Mutating a minibinder against a stress-response A/B barrel protein

The target is a stress-response A/B barrel domain-containing protein from Bacillota.

Target sequence: MKHIVLIKLKERTEENQSAVAGILKKMNVLTIPYVHSFYVGEDFLNSDRSYDVLLEVDLDKNDLEKYASNPFHLMIKKEFAPYMDHSVTIDVD

Starting binder: QRPIRYSRENLAEYSDEEVEDSYRSLERLMREEAGEISEEEREAMIRHFKELVAARREAKRKQ

Folding the sequences together gives this model.
Amino acid sequence: MKHIVLIKLKERTEENQSAVAGILKKMNVLTIPYVHSFYVGEDFLNSDRSYDVLLEVDLDKNDLEKYASNPFHLMIKKEFAPYMDHSVTIDVD
Amino acid sequence: QRPIRYSRENLAEYSDEEVEDSYRSLERLMREEAGEISEEEREAMIRHFKELVAARREAKRKQ
Repeated sequence: MKHIVLIKLKERTEENQSAVAGILKKMNVLTIPYVHSFYVGEDFLNSDRSYDVLLEVDLDKNDLEKYASNPFHLMIKKEFAPYMDHSVTIDVD
Repeated sequence: QRPIRYSRENLAEYSDEEVEDSYRSLERLMREEAGEISEEEREAMIRHFKELVAARREAKRKQ
């Protein structure tokens, strides 16, 4: 399944997008090995309807709760939290 | 230019810097969040990291 997160930043600059994307890329199969893949994207349109950073996590549905409470994942969330206004998620097959 | 995805299928394409940064991040977690991580979890993280680094080394040797 794919767990997809769109992050909207408090201050919507290229510098802040790059900083958050860099923080998110610390999550990979070496650090969270039961995840199949991670993808991080930075928005280029920057409209009023745009979000700013995308995270896509591909993993087994049965691992989603383990991912949500994973200590490494939580550490990464603390690191980018000062940049974040809010996020939204969708979970699909 | 930039990595699109980070998966087991492309371990050989991870740069040495990315592998080192991953190790440093795990080491930081274990040091700073020691009370949040059981000994079993810590040992599993180290074991899995070493296994994947070995797999990466083998994948690079076959290139």

Nothing here has been measured: every structure and every effect on binding is a model's prediction.

1. The first round, with the starting binder as the reference, makes L52Q in helix 2, where the leucine rests against target L30. My guess from the prediction is that L52Q weakens binding. Glutamine still reaches L30, and new contacts appear elsewhere, but a polar amide is probably a poor partner for that hydrophobic side chain.

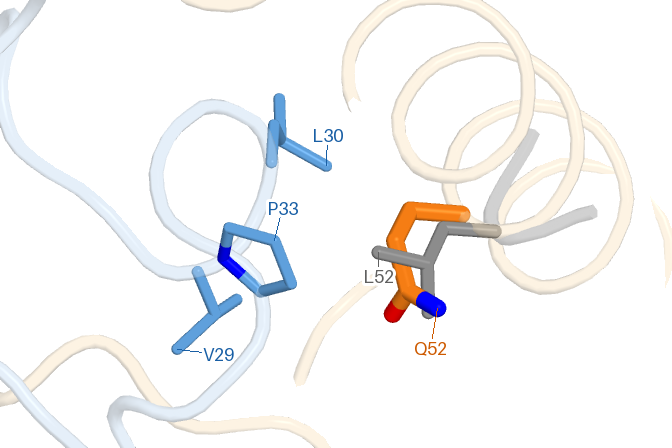
L52Q near target V29, L30 and P33, with the old side chain gray, the new one orange and target residues blue. Dashes in these pictures mark polar contacts in a single prediction; the discussion ignores those that don't recur across predictions.

2. L26K changes a helix 1 leucine lying against target T31 and F72. Introduced into this binder, it is a predicted setback for binding. The lysine cannot be placed reliably, though I suspect the cost comes from burying a charge beside an aromatic ring.

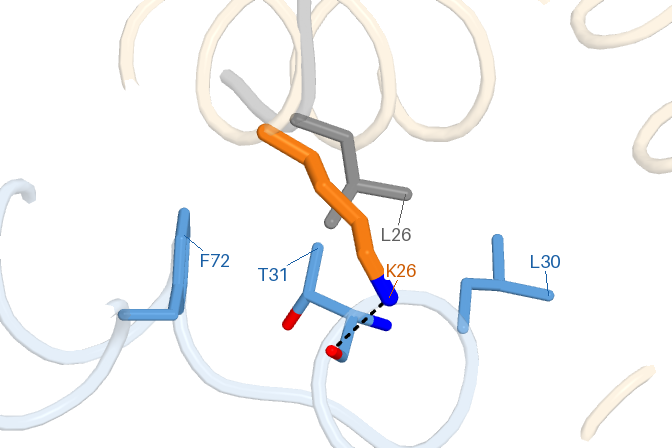
L26K with target L30, T31 and F72.

3. P3G replaces a loop proline just before strand 1 that has no stable contact with the target. The computed outcome is a gain in binding, and this becomes the reference. Glycine only grazes target Y39, V40 and G41, but binder I4 gains a backbone hydrogen bond to V40. Removing the rigid ring probably lets the strand pairing extend.

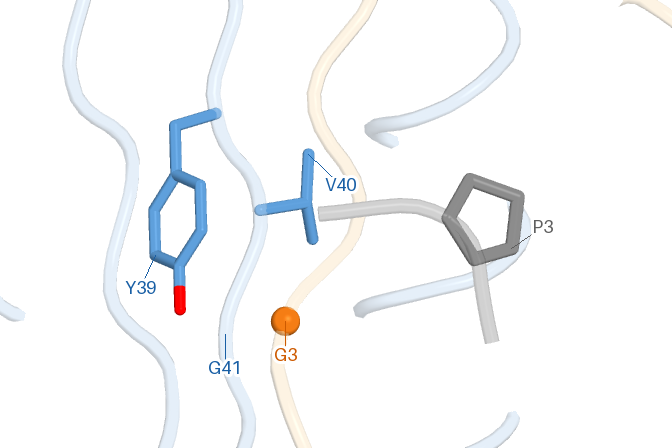
P3G beside target Y39, V40 and G41, with the old binder laid onto the new pose.

4. S25A removes the hydroxyl from a helix 1 serine touching target F72. The model's verdict on this variant is detrimental. Alanine still touches F72, and the serine had no evident hydrogen bond to the target, so the contacts do not explain the loss.

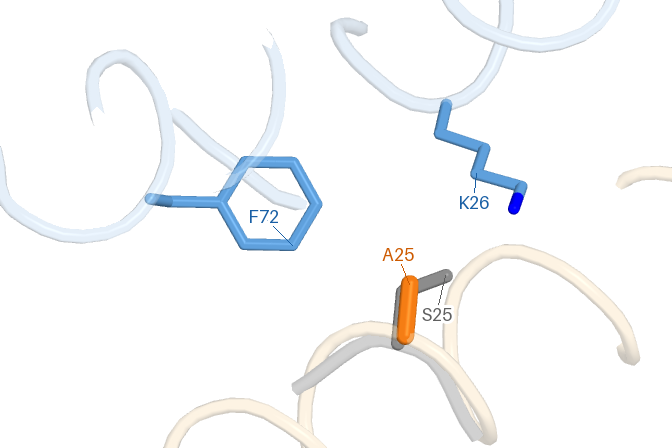
S25A with target K26 and F72.

5. E33P replaces the helix 1 glutamate that forms a salt bridge with target K78. I expect from the model that it weakens binding greatly. Proline finds no lasting partner on the target, and, lacking a backbone NH, it probably disturbs the helix as well as removing the charge pair.

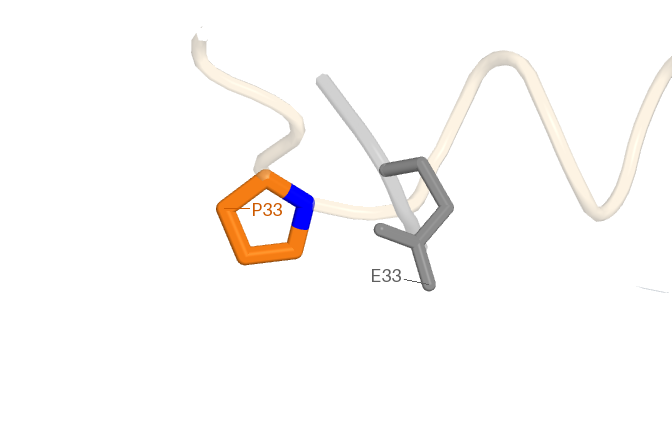
E33P, with the old binder laid onto the new pose and no target residue near enough to draw.

6. S25Y+R28H alters the serine on target F72 and a helix 1 arginine that lies along target M75, pairs with E79 and sits near the like-charged K26. Together they are a predicted setback. Tyrosine spreads over target K26, F72, M75, I76 and E79, hydrogen-bonding to the last, while histidine hardly reaches M75. The lost salt bridge may outweigh the added surface, but either mutation could be responsible.

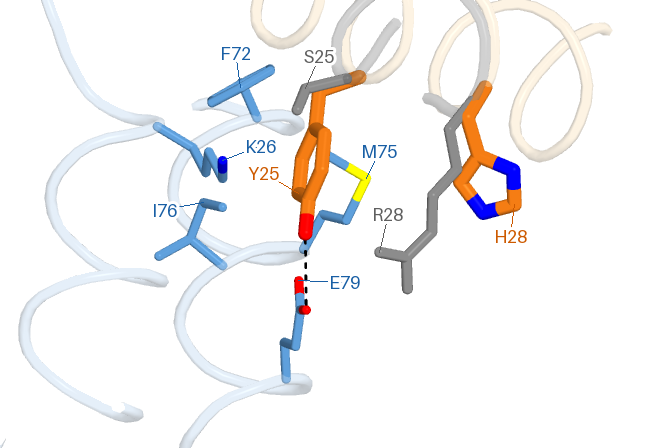
S25Y+R28H with target K26, F72, M75, I76 and E79.

7. G3S+R28D changes the glycine skimming target Y39, V40 and G41, along with the arginine on target M75 and E79. The modelled outcome is a loss of binding. Serine touches and hydrogen-bonds to Y39, whereas aspartate holds no contact. Repulsion from E79 is plausible, as is reduced backbone freedom at binder position 3, and this round cannot separate them.

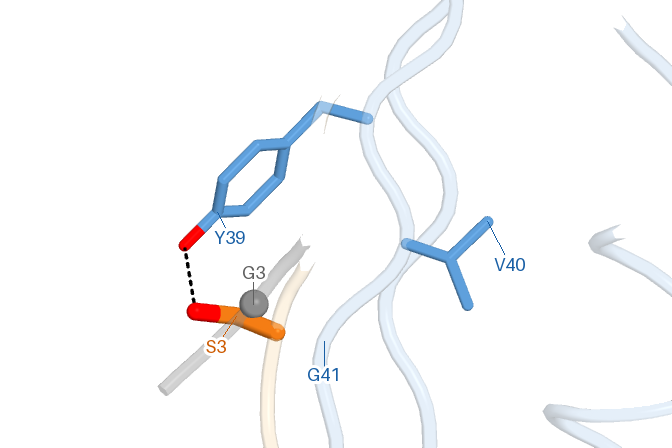
G3S with target Y39, V40 and G41.

8. Y6S shortens a strand 1 tyrosine that leans on target K25 and N28 and pairs its backbone with F38. The computed verdict is detrimental. Serine keeps the pairing and the N28 contact and hydrogen-bonds to the target V29 backbone, but loses K25. Binder R5, Y14 and V19 also give up contacts, suggesting that the ring helps seat the surrounding interface.

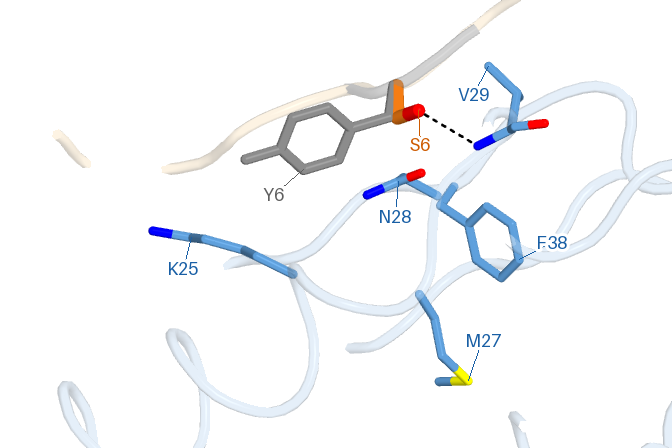
Y6S with target K25, M27, N28, V29 and F38.

9. L29G removes a helix 1 side chain nestled among target P71, F72 and M75. My reading of the prediction is that it weakens binding greatly. The glycine's position is uncertain, but it would presumably leave this hydrophobic patch uncovered and make the helix less stable.

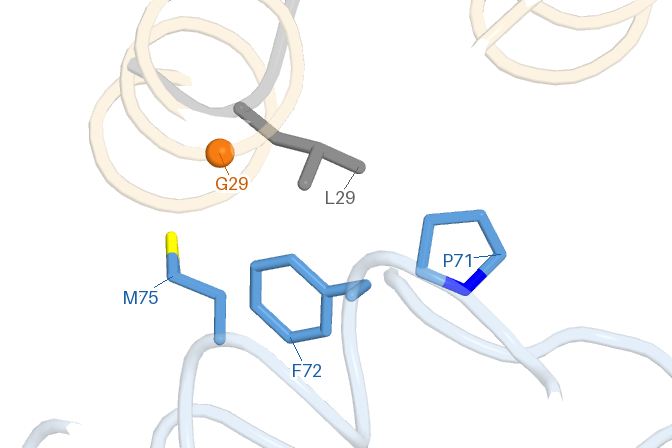
L29G with target P71, F72 and M75.

10. V19I adds a carbon to a helix 1 valine in contact with target L30. In this binder, it is a large predicted setback. Isoleucine only brushes L30, and binder Y14 loses target V29. Since the larger residue makes less contact, I infer a tight fit that extra bulk pushes out of place.

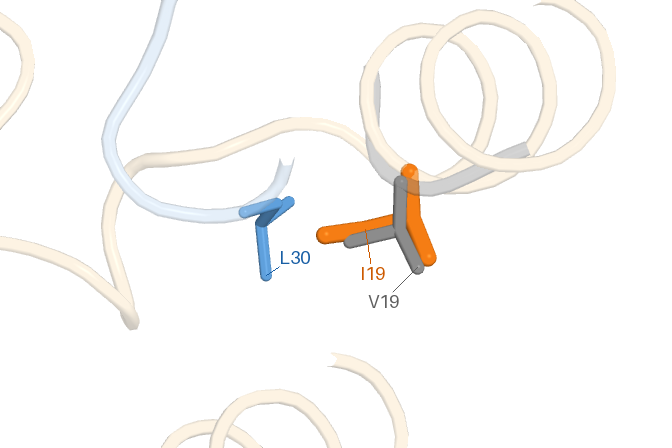
V19I with target L30.

11. Y6H+L26S changes both the tyrosine at target K25, N28 and F38 and the leucine against target T31 and F72. The predicted outcome is a large loss of binding. Neither new residue can be located with confidence. Smaller, more polar side chains may loosen the strand and helix contacts together, though their separate shares are unknown.

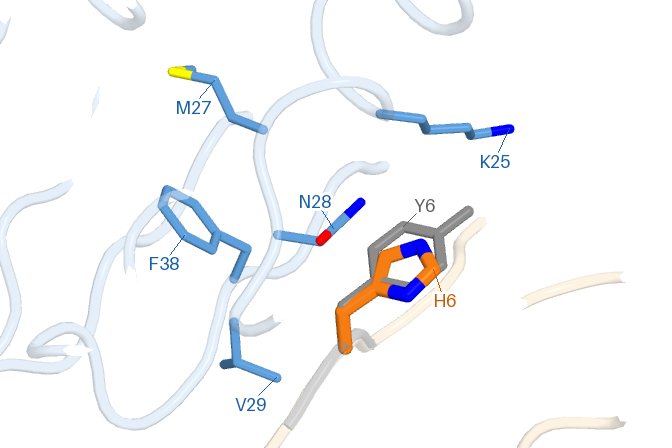
Y6H with target K25, M27, N28, V29 and F38.

12. L11R replaces a loop leucine at the fringe of target V29 and L30. The model judges the variant strongly detrimental. Arginine just grazes V29, and binder R8 gains a hydrogen bond to target H36. These contacts do not account for so large an effect; perhaps the leucine supports the binder's own fold.

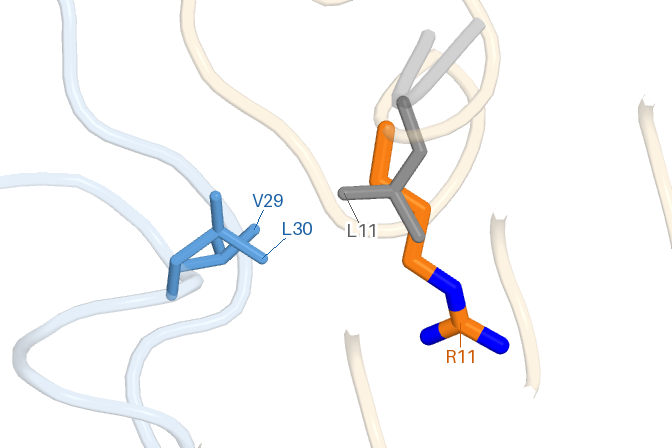
L11R with target V29 and L30.

13. R8M+L29V changes a loop arginine hydrogen-bonded to the target P33 backbone and the leucine among target P71, F72 and M75. My guess, following the model, is that the pair weakens binding. Methionine trades the hydrogen bond for contact with target V29, and binder R5 loses target S37. Valine keeps the leucine's partners, but, being shorter and β-branched, may suit this helical site less well.

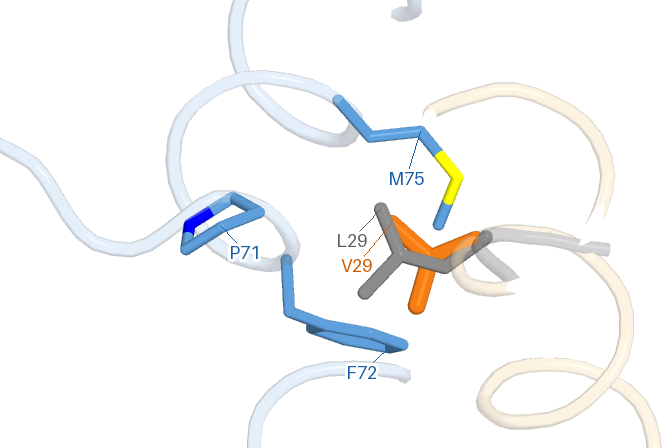
L29V with target P71, F72 and M75.

14. E33S returns to the glutamate paired with target K78. Introduced into the reference, it is a computed setback. Serine makes no persistent contact with the target. Both replacements here lose the salt bridge, which argues that it matters, and proline's heavier penalty fits an added cost to the helix.

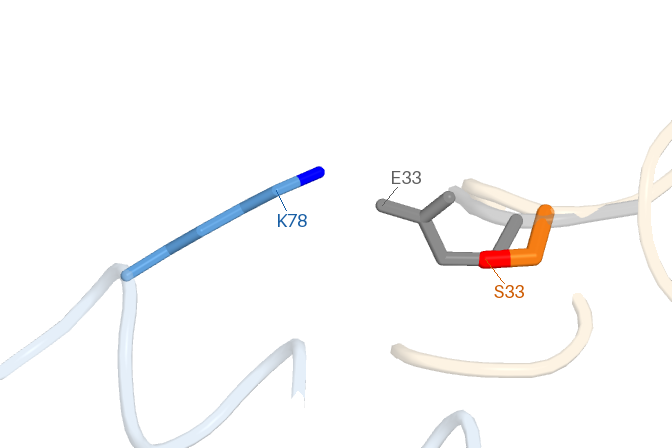
E33S with target K78.

15. R8M now comes alone, replacing the arginine that bonds to the target P33 backbone. The predicted outcome is no real change in binding, and the reference keeps its arginine. Methionine again settles against target V29, perhaps offsetting the lost bond. This points to L29V as the likely cause of the loss in round 13.

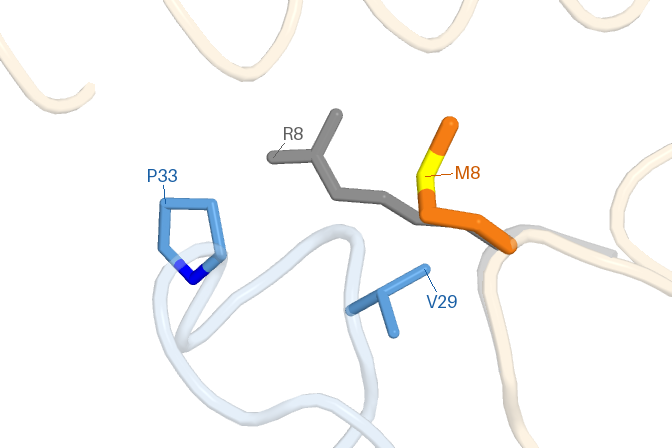
R8M with target V29 and P33.

16. H48N swaps a helix 2 histidine resting on target P33. The modelled verdict is beneficial, and H48N joins P3G in the reference. Asparagine touches the same proline, so the contacts offer no clear explanation. A smaller, neutral side chain may simply fit more comfortably beside this target loop.

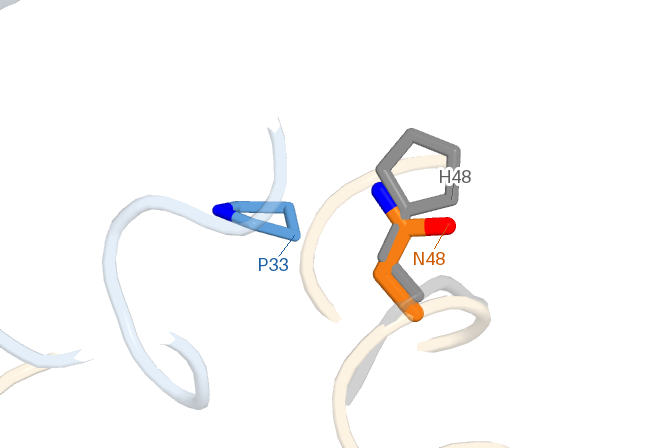
H48N with target P33.

17. R2I replaces an arginine near the N-terminus that, in the current reference, forms a salt bridge with target E14, lies against F44 and pairs its backbone with E42. I expect from the prediction that it weakens binding. Isoleucine loses all of these and only skims target V40. The arginine's reach and charge probably hold this end of the binder down.

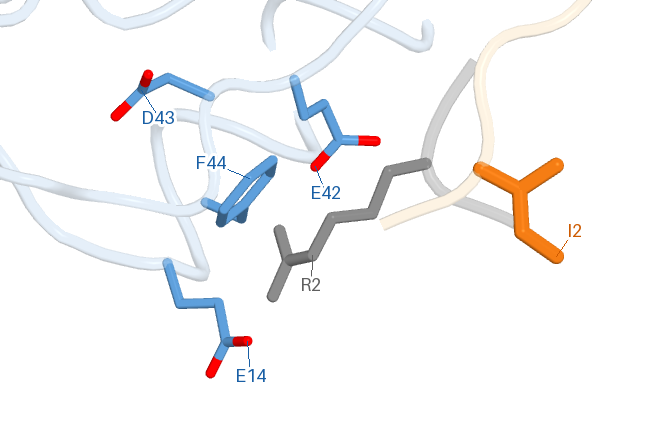
R2I with target E14, E42, D43 and F44.

18. I4R+I37V changes a strand 1 isoleucine that touches target K25 and backbone-pairs with V40, and a loop isoleucine on target P71. Together they are a predicted improvement, and both enter the reference. The new residues keep the same partners, while binder R5 loses its packing against target S37. The contacts do not explain the gain, and neither mutation can be credited alone.

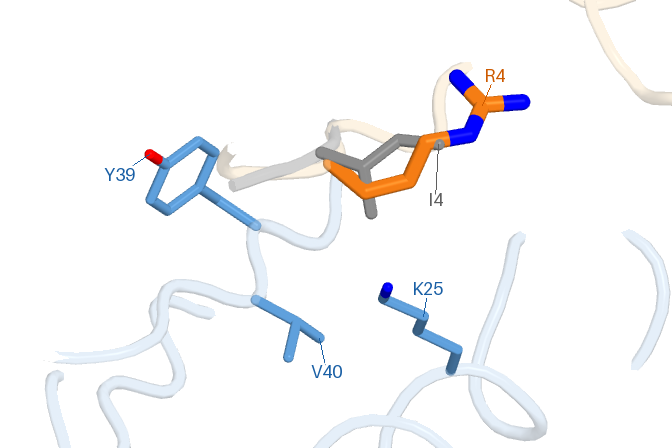
I4R with target K25, Y39 and V40.

19. G3S+S25T alters the glycine beside target Y39, V40 and G41 and the serine on target F72. The computed outcome is a large loss of binding. The new serine hydrogen-bonds to Y39 and threonine touches target K26 and F72, but binder L26 loses target T31. A branched residue may shift helix 1, or the strand approach may need glycine; neither is tested alone.

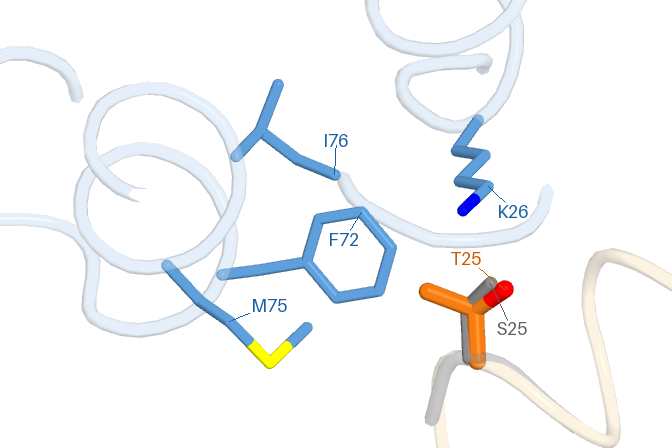
S25T with target K26, F72, M75 and I76.

The best design is the reference from round 18, carrying P3G+I4R+I37V+H48N. It is predicted to bind far better than the starting binder, and its interface is modelled with confidence.

Final binder: QRGRRYSRENLAEYSDEEVEDSYRSLERLMREEAGEVSEEEREAMIRNFKELVAARREAKRKQ

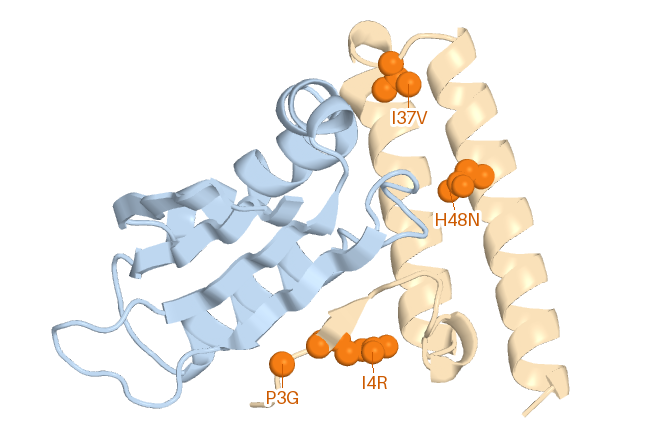
The final complex, with the target pale blue, the binder pale orange and side chains that differ from the start as orange spheres.

The predictions favor a binder that pairs a strand with the target's sheet, through backbone hydrogen bonds from binder positions 4 and 6 to target V40 and F38. They favor flexible glycine at position 3, a full tyrosine ring at 6 and a long, positive side chain at 2 for target E14. Binder R5, never varied, adds a salt bridge to target E56, while position 8 accepts arginine or methionine.

Along the helices, the model prefers closely fitted hydrophobic side chains: binder V19 and L52 around target L30, and binder L26 and L29 over the patch centred on target F72. At the edges it favors binder E33 opposite target K78, serine at 25, asparagine at 48 and probably arginine at 28 opposite target E79. Binder R4 and V37 are supported only as a pair.

The predictions argue against polar or shortened side chains at the hydrophobic sites, extra bulk at binder position 19, arginine in place of binder L11, and glycine or proline at the helix 1 contacts. Added contacts alone are a poor guide, since several variants gain hydrogen bonds and are still predicted to bind less well.